Substitutions in a nanobody against a Lysinibacillus YozE family protein

The target was a small YozE family protein from Lysinibacillus, or possibly one domain of it. The site lay across helices and adjoining loops, where acidic side chains sit among hydrophobic ones. The binder was a 126-residue nanobody, with the binding loops CDR1, CDR2 and CDR3.

Target sequence: MTFKKWIQQFINEDSPRGDLAVDVRDDAPFPNSKIYREIYDYLSRVGASELYMQSFYRAWKTYKGEIK

Starting nanobody: QVQLQESGGGLVQAGGSLRLSCAASGGTSSIKAMAWFRQAPGKAREFAAGIRWDRGSTDYEDSVKGRFTISRDNAKNTMYLQMNSLKPEDTAVYYCAASTTLKFRELYEEELYDYWGKGTQVTVSS

The predicted pose of the binder on its target:
């Protein structure tokens, strides 16, 4: 399961992760990828805010099971 | 093409309350976010409050946090700003704004708002 598909489950969450999920849903070019760097480079290229980059990082850690 | 009409401005004494409304019409299904910006006499226009249209998540400028509440009624395509505990420094023209392109960005980023109302005057007397 790619991050793009995984994040979709949070579109109704009242949180920064929910905001990210809605924007990913509405962004057809968003990478359908399992690779952190590919998604990071994309978000950086499209000018994602620092707060959105932080939300991506936290959501990615949960996706990969790296949250301690 | 989104069109925006503000209402509810006026003169109020310090400590009072006002409720602003912004009715949206035209291509409203494409709205991603709406916000209130304000411009005091002789100052640059600045963000006051914003709301992401789909999820209803909000953001506020620090000086209004706890006093202003932004909300929306999706059925009426209308955004509201409840302004309580008003201060003379809240005196400004309040503009409704809408974005159809805001993604991965913050509600306070004025350049991302493509549609603007004409503004409504709020005057808070001491």
């Amino acid at each position: 399961m790619t991050f793009k598909k995984w994040i979709q489950q949070f579109i109704n969450e009242d949180s920064p992760r929910g905001d990210l999920a809605v924007d990913v849903r509405d962004d057809a070019p968003f990478p359908n990828s399992k690779i952190y760097r590919e998604i990071y480079d994309y978000l950086s290229r499209v000018g994602a805010s620092e707060l959105y980059m932080q939300s991506f990082y936290r959501a990615w850690k949960t996706y990969k099971g790296e949250i301690k | 093409q989104v069109q925006l009409q503000e209402s509810g401005g006026g003169l109020v004494q310090a400590g009072g309350s006002l409720r602003l409304s912004c009715a949206a019409s035209g291509g409203t299904s494409s709205i991603k976010a709406m916000a209130w910006f304000r411009q005091a006499p002789g100052k640059a226009r600045e963000f006051a409050a914003g709301i992401r249209w789909d999820r209803g998540s909000t953001d506020y400028e620090d000086s209004v946090k706890g006093r202003f509440t932004i909300s929306r009624d999706n059925a009426k395509n209308t955004m509201y700003l409840q302004m309580n505990s008003l201060k003379p420094e809240d005196t400004a023209v309040y503009y409704c704004a809408a974005s159809t392109t805001l993604k991965f960005r913050e509600l306070y980023e004025e350049e991302l708002y493509d549609y603007w109302g004409k503004g409504t005057q709020v005057t808070v007397s001491s």

Residues are numbered sequentially along each chain, not by an antibody scheme. All structures, and all gains, losses and ties, were computed rather than measured. Each mutant was made from the best design so far, initially the starting nanobody, and compared with it.

1. L102V shortened a CDR3 leucine that had no steady target contact. The mutant was predicted to bind far worse and was dropped. Val102 only grazed target Asp23, while CDR2 lost contacts with target Ser15, Asp19 and Val22. A β-branched residue may have altered the loop's shape and shifted the whole binder.

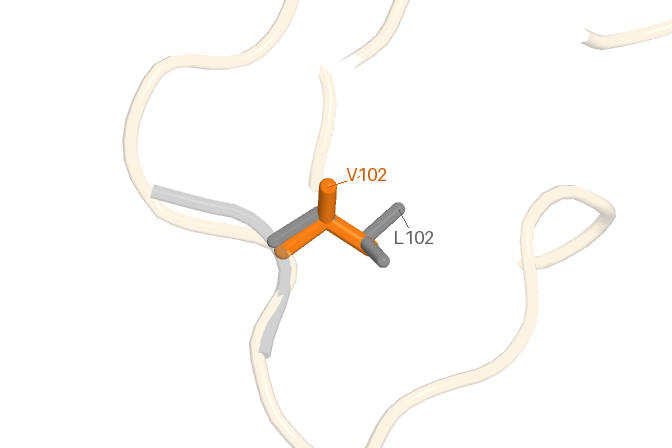
L102V, with no target residue close enough to draw; in the close-ups the old side chain is gray, the new one orange and target residues blue. Only one of the repeated predictions is pictured each time, with dashes for its possible hydrogen bonds; the text goes by what most predictions agree on, which may be fewer bonds.

2. R105V replaced a CDR3 arginine that hydrogen-bonded to the backbone of target Gly47 and packed against Ala48. Predicted affinity was much lower, and arginine stayed. Valine made only glancing contacts. Binder Arg52 gained a salt bridge to target Asp23 but stopped packing on target Tyr52, and other CDR2 contacts went too. Valine's lack of a side-chain hydrogen-bond donor probably loosened this edge of the interface.

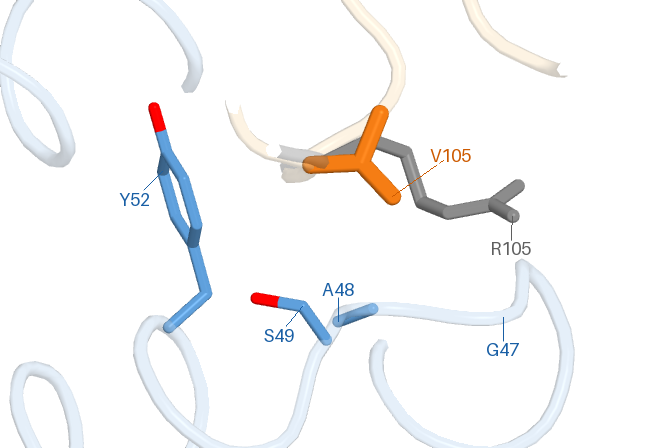
R105V beside target Gly47, Ala48, Ser49 and Tyr52.

3. K32R and D54R came together. In CDR1, Lys32 had formed a salt bridge with target Asp26. In CDR2, Asp54 had packed on target Val22 and paired with Arg25, but lay near the like charge of Asp26. The mutant was superior by the score and became the best design so far. Arg32 bridged both Asp23 and Asp26 of the target, while Arg54 paired with Asp26 at the price of sitting near Arg25. Binder Arg55 gained a salt bridge to target Asp14 and lost its hydrogen bond to Ser15. Added positive charge plausibly suited this acidic surface, though neither substitution could be credited alone.

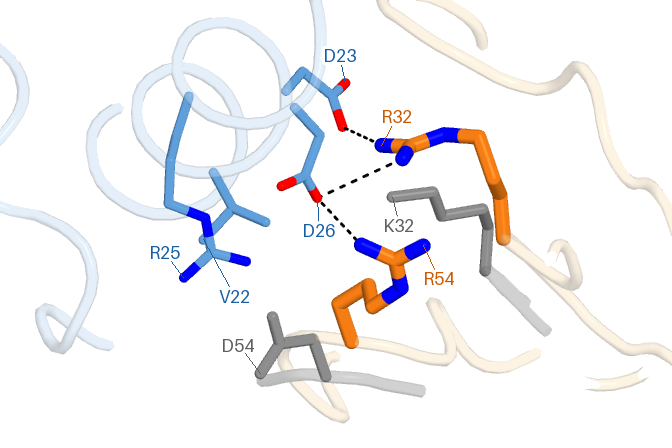
K32R and D54R with target Val22, Asp23, Arg25 and Asp26.

4. S99D put a carboxylate at a CDR3 position with no steady target contact. This mutant was expected to be a much weaker binder and was set aside. Asp99 made no steady contact either, but binder Lys103 lost its salt bridge to target Asp27, and Arg105 its packing on target Ala48. The effect seemed indirect, perhaps through loop shape or added negative charge.

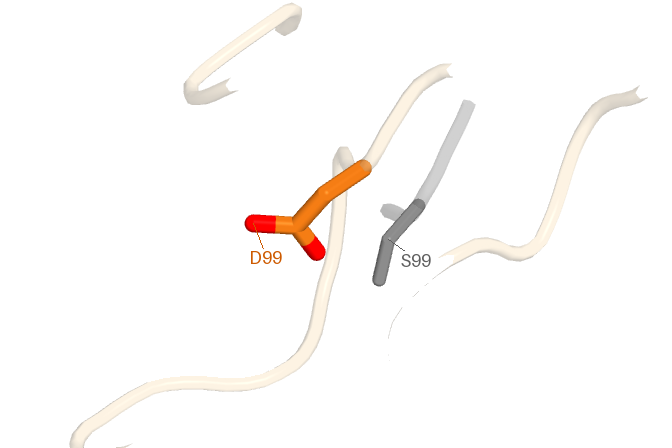
S99D, with no target residue near enough to be drawn.

5. F104I changed the CDR3 phenylalanine that sat among target Leu20, Asp23, Val24, Asp27, Phe30, Leu43, Ala48 and Tyr52, its backbone hydrogen-bonded to Asp23 and Ser49. The mutant was far inferior by the score, so phenylalanine remained. No reliable binding geometry emerged. Isoleucine is hydrophobic, but probably could not fill this pocket as a flat ring did.

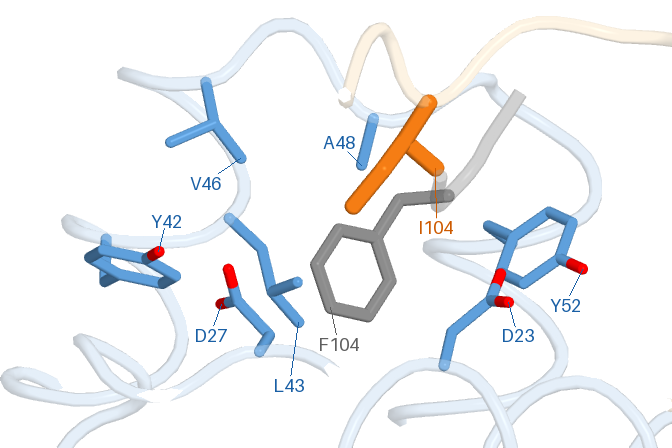
F104I laid onto the earlier design's pose, with target Asp23, Asp27, Leu43, Ala48 and Tyr52 among the residues shown.

6. R52I replaced a CDR2 arginine that packed on target Asp19 and Tyr52, forming a salt bridge with the first and a hydrogen bond with the second. Predicted affinity fell sharply, and the substitution was discarded. The binder could not be placed with confidence, plausibly because isoleucine could supply neither polar interaction.

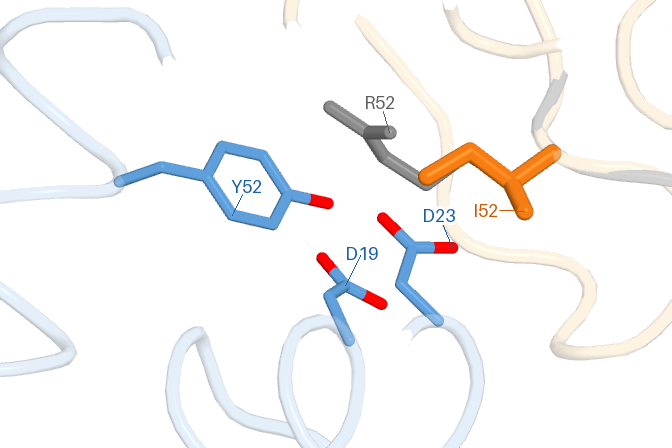
R52I overlaid on the earlier design's pose, near target Asp19, Asp23 and Tyr52.

7. Y108L exchanged a CDR3 tyrosine that only brushed target Leu51. Predicted affinity was about the same, and tyrosine was retained. Leucine made no steady target contact, suggesting that neither the ring nor its light touch on the target was essential.

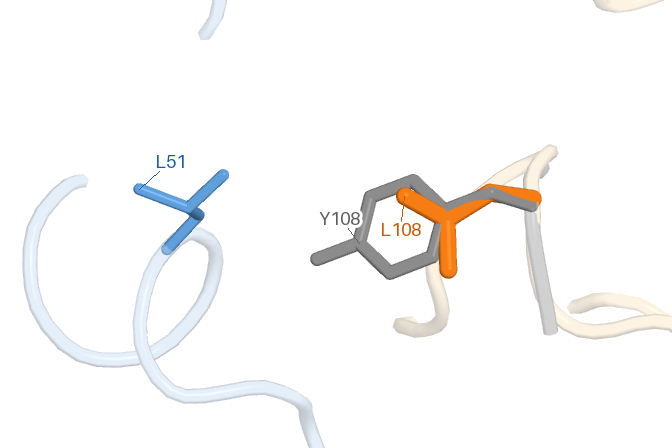
Y108L near target Leu51.

8. R52Y put an aromatic side chain in place of the arginine that engaged target Asp19 and Tyr52. The mutant was predicted to bind much worse and was not kept. Its position on the target was uncertain. Tyrosine offers bulk and a hydrogen-bonding group, so the missing positive charge or the rigid shape was the likely problem.

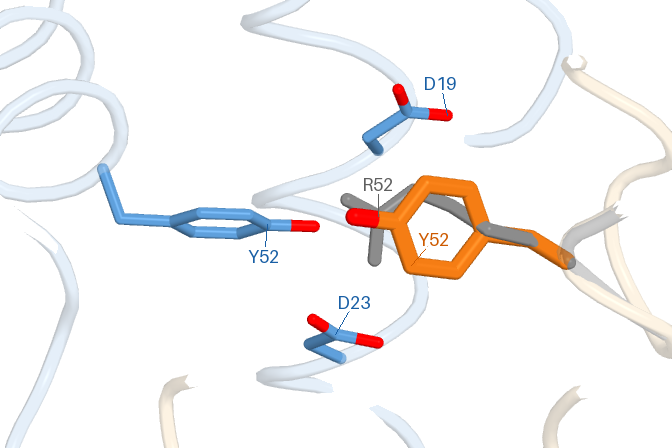
R52Y laid onto the earlier design's pose, with target Asp19, Asp23 and Tyr52.

9. R52Y was next combined with E106I. Besides the arginine facing target Asp19 and Tyr52, this removed a CDR3 glutamate that hydrogen-bonded to target Ser49 and packed on Ser49, Leu51 and Tyr52. The pair was far inferior by the score and was dropped. Ile106 still packed on target Ser49 and Leu51, without the hydrogen bond. The binder's new tyrosine found no steady partner, and its Arg55 and Ser57 lost contacts. Since R52Y alone had already fared badly, the effect of E106I remained unclear.

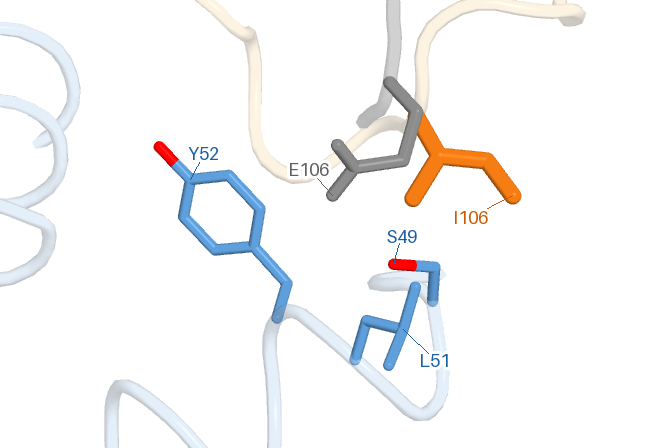
E106I beside target Ser49, Leu51 and Tyr52.

10. R52T and R54F replaced two CDR2 arginines, one bound to target Asp19 and Tyr52, the other paired with Asp26 near Arg25. The mutant was expected to be a far weaker binder, and neither change was carried forward. No dependable pose was found. Losing Arg52 could have been enough, so this said little about phenylalanine at 54.

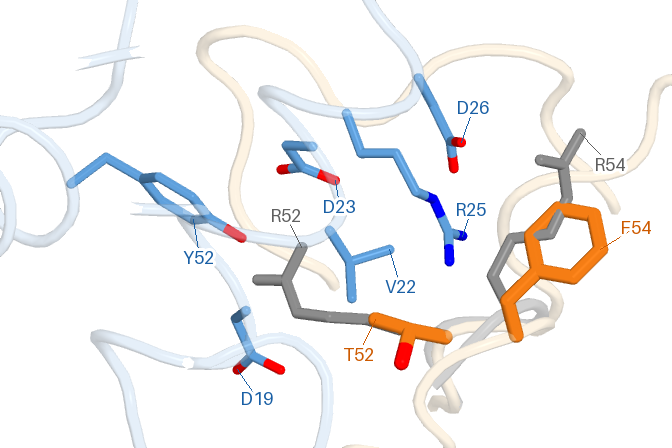
R52T and R54F laid onto the earlier design's pose, with target Asp19, Val22, Asp23, Arg25, Asp26 and Tyr52.

11. Y108N put a small polar residue where tyrosine had grazed target Leu51. Predicted affinity was far lower, so tyrosine stayed. Asn108 had no steady target contact, and the interface shifted. Binder Arg32 lost target Asp23 and approached the like charge of Arg25, while binder Arg52 let go of target Tyr52. New contacts with target Ser15 and Val46 evidently did not compensate. Since leucine had been tolerated, hydrophobic bulk at 108 may have supported CDR3 itself.

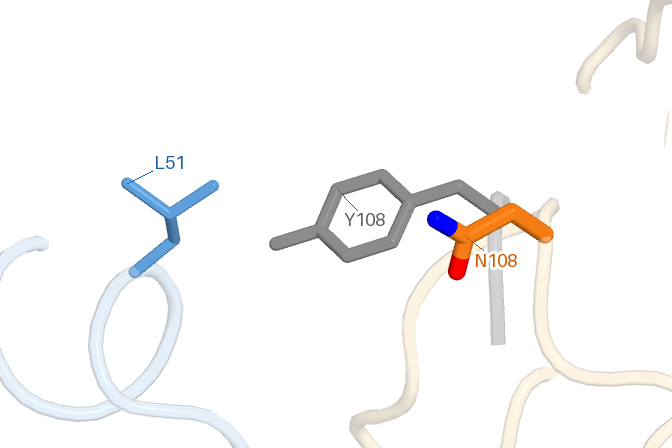
Y108N near target Leu51.

12. F104M placed a flexible side chain in the pocket where the ring had met target Leu20, Val24, Phe30, Leu43 and their neighbours. The mutant was predicted to bind far worse and was discarded. The modelled complex was unreliable. As with isoleucine, hydrophobicity without the ring's shape appeared insufficient.

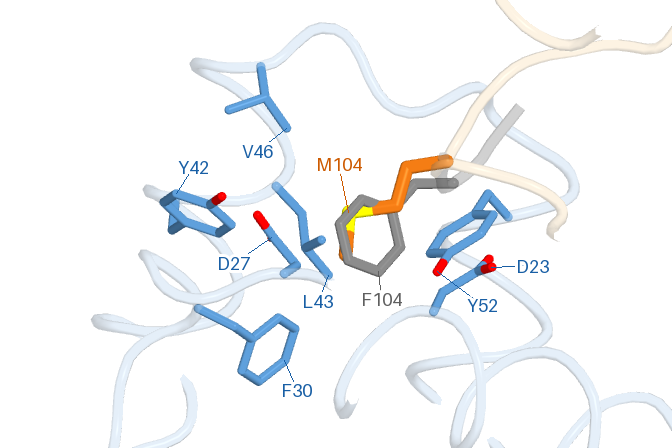
F104M among target residues including Asp23, Asp27, Phe30, Leu43 and Tyr52.

13. R54T shortened the CDR2 arginine that paired with target Asp26 while lying close to Arg25. The mutant was expected to be a stronger binder and became the best design so far, carrying K32R with it. Thr54 gave up the salt bridge and packed on target Val22. Both aspartate and arginine had faced a like charge here, because the target presents opposite charges side by side. A small neutral residue probably avoided that conflict.

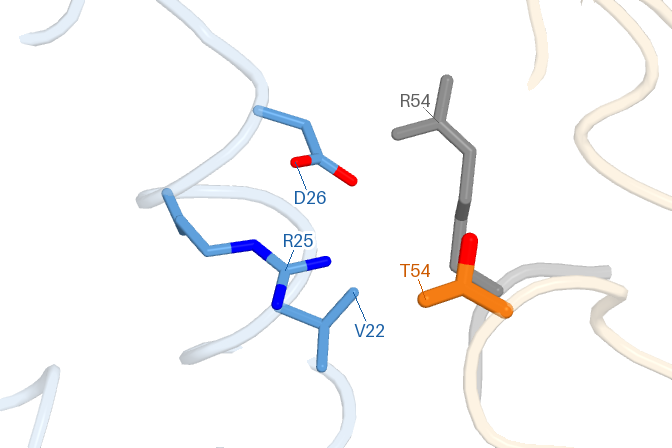
R54T with target Val22, Arg25 and Asp26.

14. R105P replaced the CDR3 arginine that hydrogen-bonded to the backbone of target Gly47. The mutant was far inferior by the score and was set aside. It had no trustworthy pose. Like valine, proline could not donate that hydrogen bond, and it may also have strained the backbone next to binder Phe104.

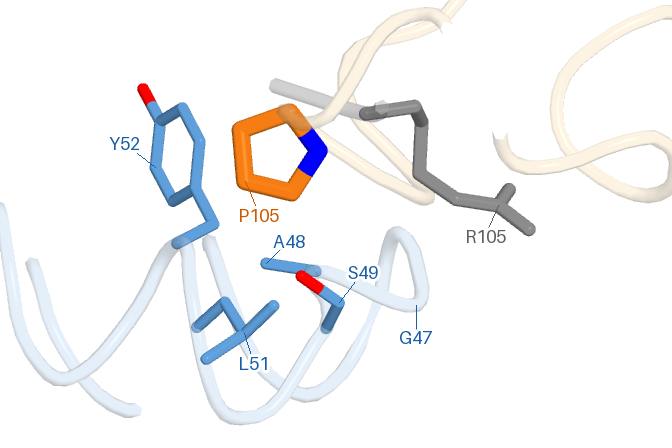
R105P beside target Gly47, Ala48, Ser49, Leu51 and Tyr52.

15. K103R and Y108S were made together in CDR3. Lys103 had packed on target Asp23 and Asp27 and formed a salt bridge with Asp27, whereas Tyr108 by now had no steady contact. Predicted affinity was much lower, and both were dropped. Neither new residue held a steady contact, even though arginine preserved the charge. Serine at 108 may have repeated the trouble seen with asparagine, but the two effects could not be separated.

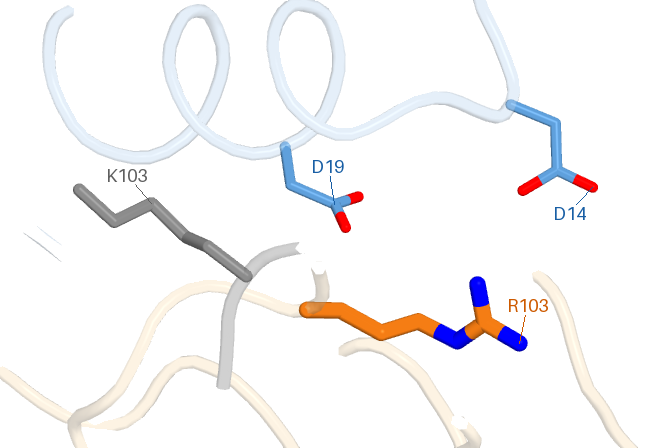
K103R near target Asp14 and Asp19, with the old binder laid onto the new pose.

16. F104N put an amide where the phenylalanine ring had packed among target Leu20, Val24, Phe30 and Leu43. The mutant was expected to be a much weaker binder and was not kept. It could not be positioned reliably. Asparagine probably left the pocket underfilled and offered polar atoms to a largely hydrophobic lining.

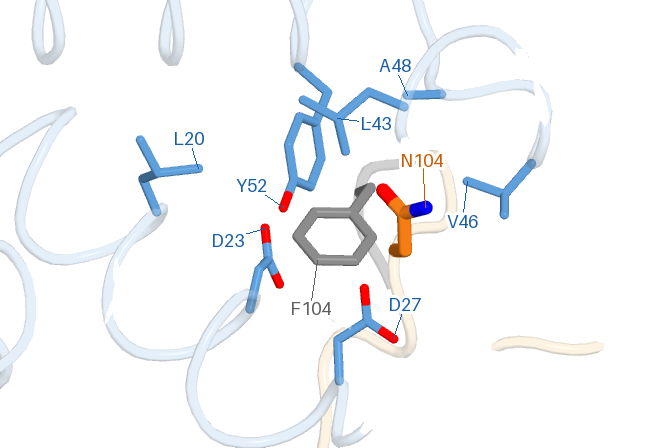
F104N among target residues including Leu20, Asp23, Leu43, Ala48 and Tyr52.

17. R52A and R55G truncated two CDR2 arginines. Arg52 had engaged target Asp19 and Tyr52. Arg55 had formed salt bridges with target Asp14 and Asp19, hydrogen-bonded to the Glu13 backbone, and packed on Asp14, Gly18 and Val22. The mutant was predicted to bind far worse and was discarded. No convincing pose emerged, consistent with removing both positive partners of target Asp19.

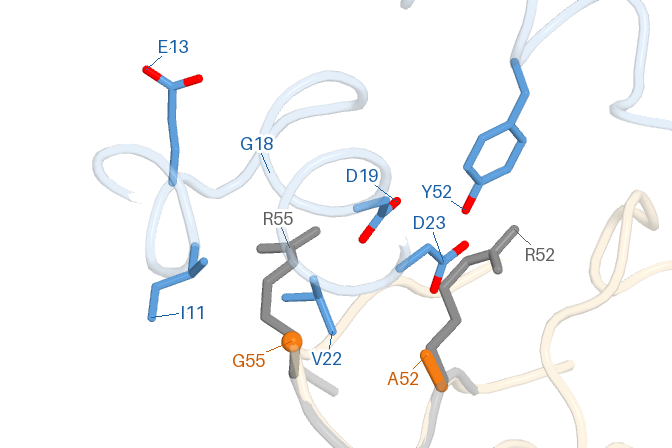
R52A and R55G laid onto the earlier design's pose, with target residues including Glu13, Gly18, Asp19, Val22 and Tyr52.

18. R52G and R55L replaced the same arginines, which together had engaged target Asp14, Asp19 and Tyr52. Predicted affinity dropped steeply, and both arginines stayed. The binder's placement was again uncertain. Leucine might pack on target Val22 but could not form salt bridges. Because Arg52 also changed, the separate value of Arg55 remained unknown.

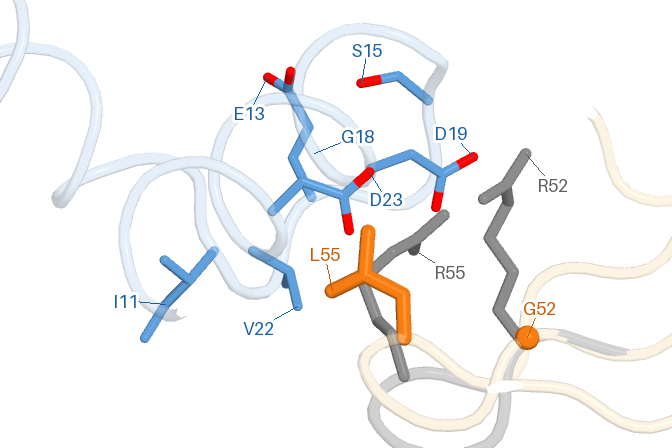
R52G and R55L laid onto the earlier design's pose, with target residues including Glu13, Ser15, Gly18, Asp19 and Val22.

19. S57G removed a CDR2 hydroxyl that hydrogen-bonded to target Asp19. The mutant was inferior by the score, though less severely than the other losses, and serine was retained. Gly57 made no steady contact. Binder Thr54 lost its packing on target Val22, while Arg55 picked up target Asn12. The missing hydrogen bond and a more flexible loop could both have contributed.

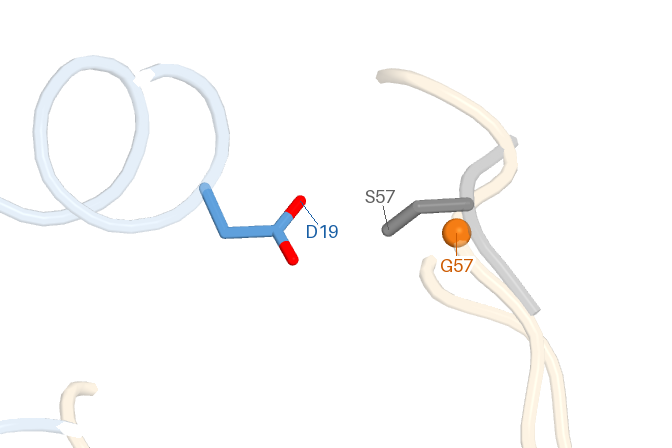
S57G near target Asp19.

The best design overall was mutant 13, which differed from the start by K32R and D54T. It was predicted to bind better than the starting nanobody, and its interface was modelled with confidence.

Final nanobody: QVQLQESGGGLVQAGGSLRLSCAASGGTSSIRAMAWFRQAPGKAREFAAGIRWTRGSTDYEDSVKGRFTISRDNAKNTMYLQMNSLKPEDTAVYYCAASTTLKFRELYEEELYDYWGKGTQVTVSS

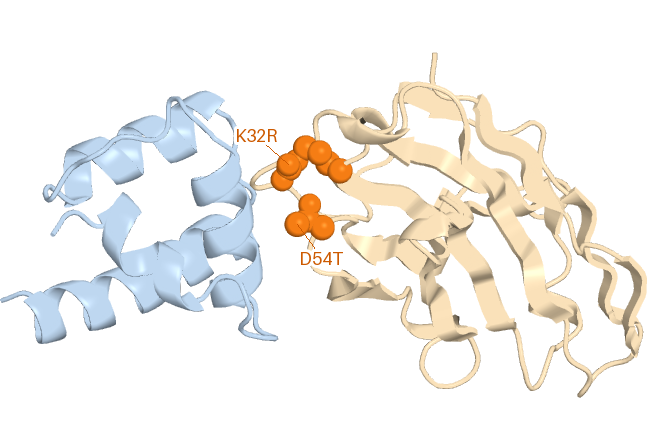
The whole final complex, with the target pale blue, the binder pale orange and the side chains that differ from the start as orange spheres.

The predictions favored two anchors on the binder. One was Phe104 in the target's hydrophobic pocket, where isoleucine, methionine and asparagine were all poor substitutes. The other was Arg52 against target Asp19 and Tyr52, and every mutant lacking it fared far worse. Ser57 supported it with a hydrogen bond to target Asp19, and Arg105 appeared to secure the opposite edge at target Gly47.

Around these, the favored design met the target's aspartates with Arg32, Arg55 and Lys103, and hydrogen-bonded to target Ser49 through Glu106, although none of these four positions was tested alone. Positive charge was not preferred everywhere: beside target Arg25 and Asp26, a small neutral threonine at 54 did better than arginine. The predictions also argued against valine at 102, aspartate at 99 and small polar residues at 108, where tyrosine or leucine served. Those three positions hardly touched the target, but probably held CDR3 in the shape that presented Phe104 to its pocket.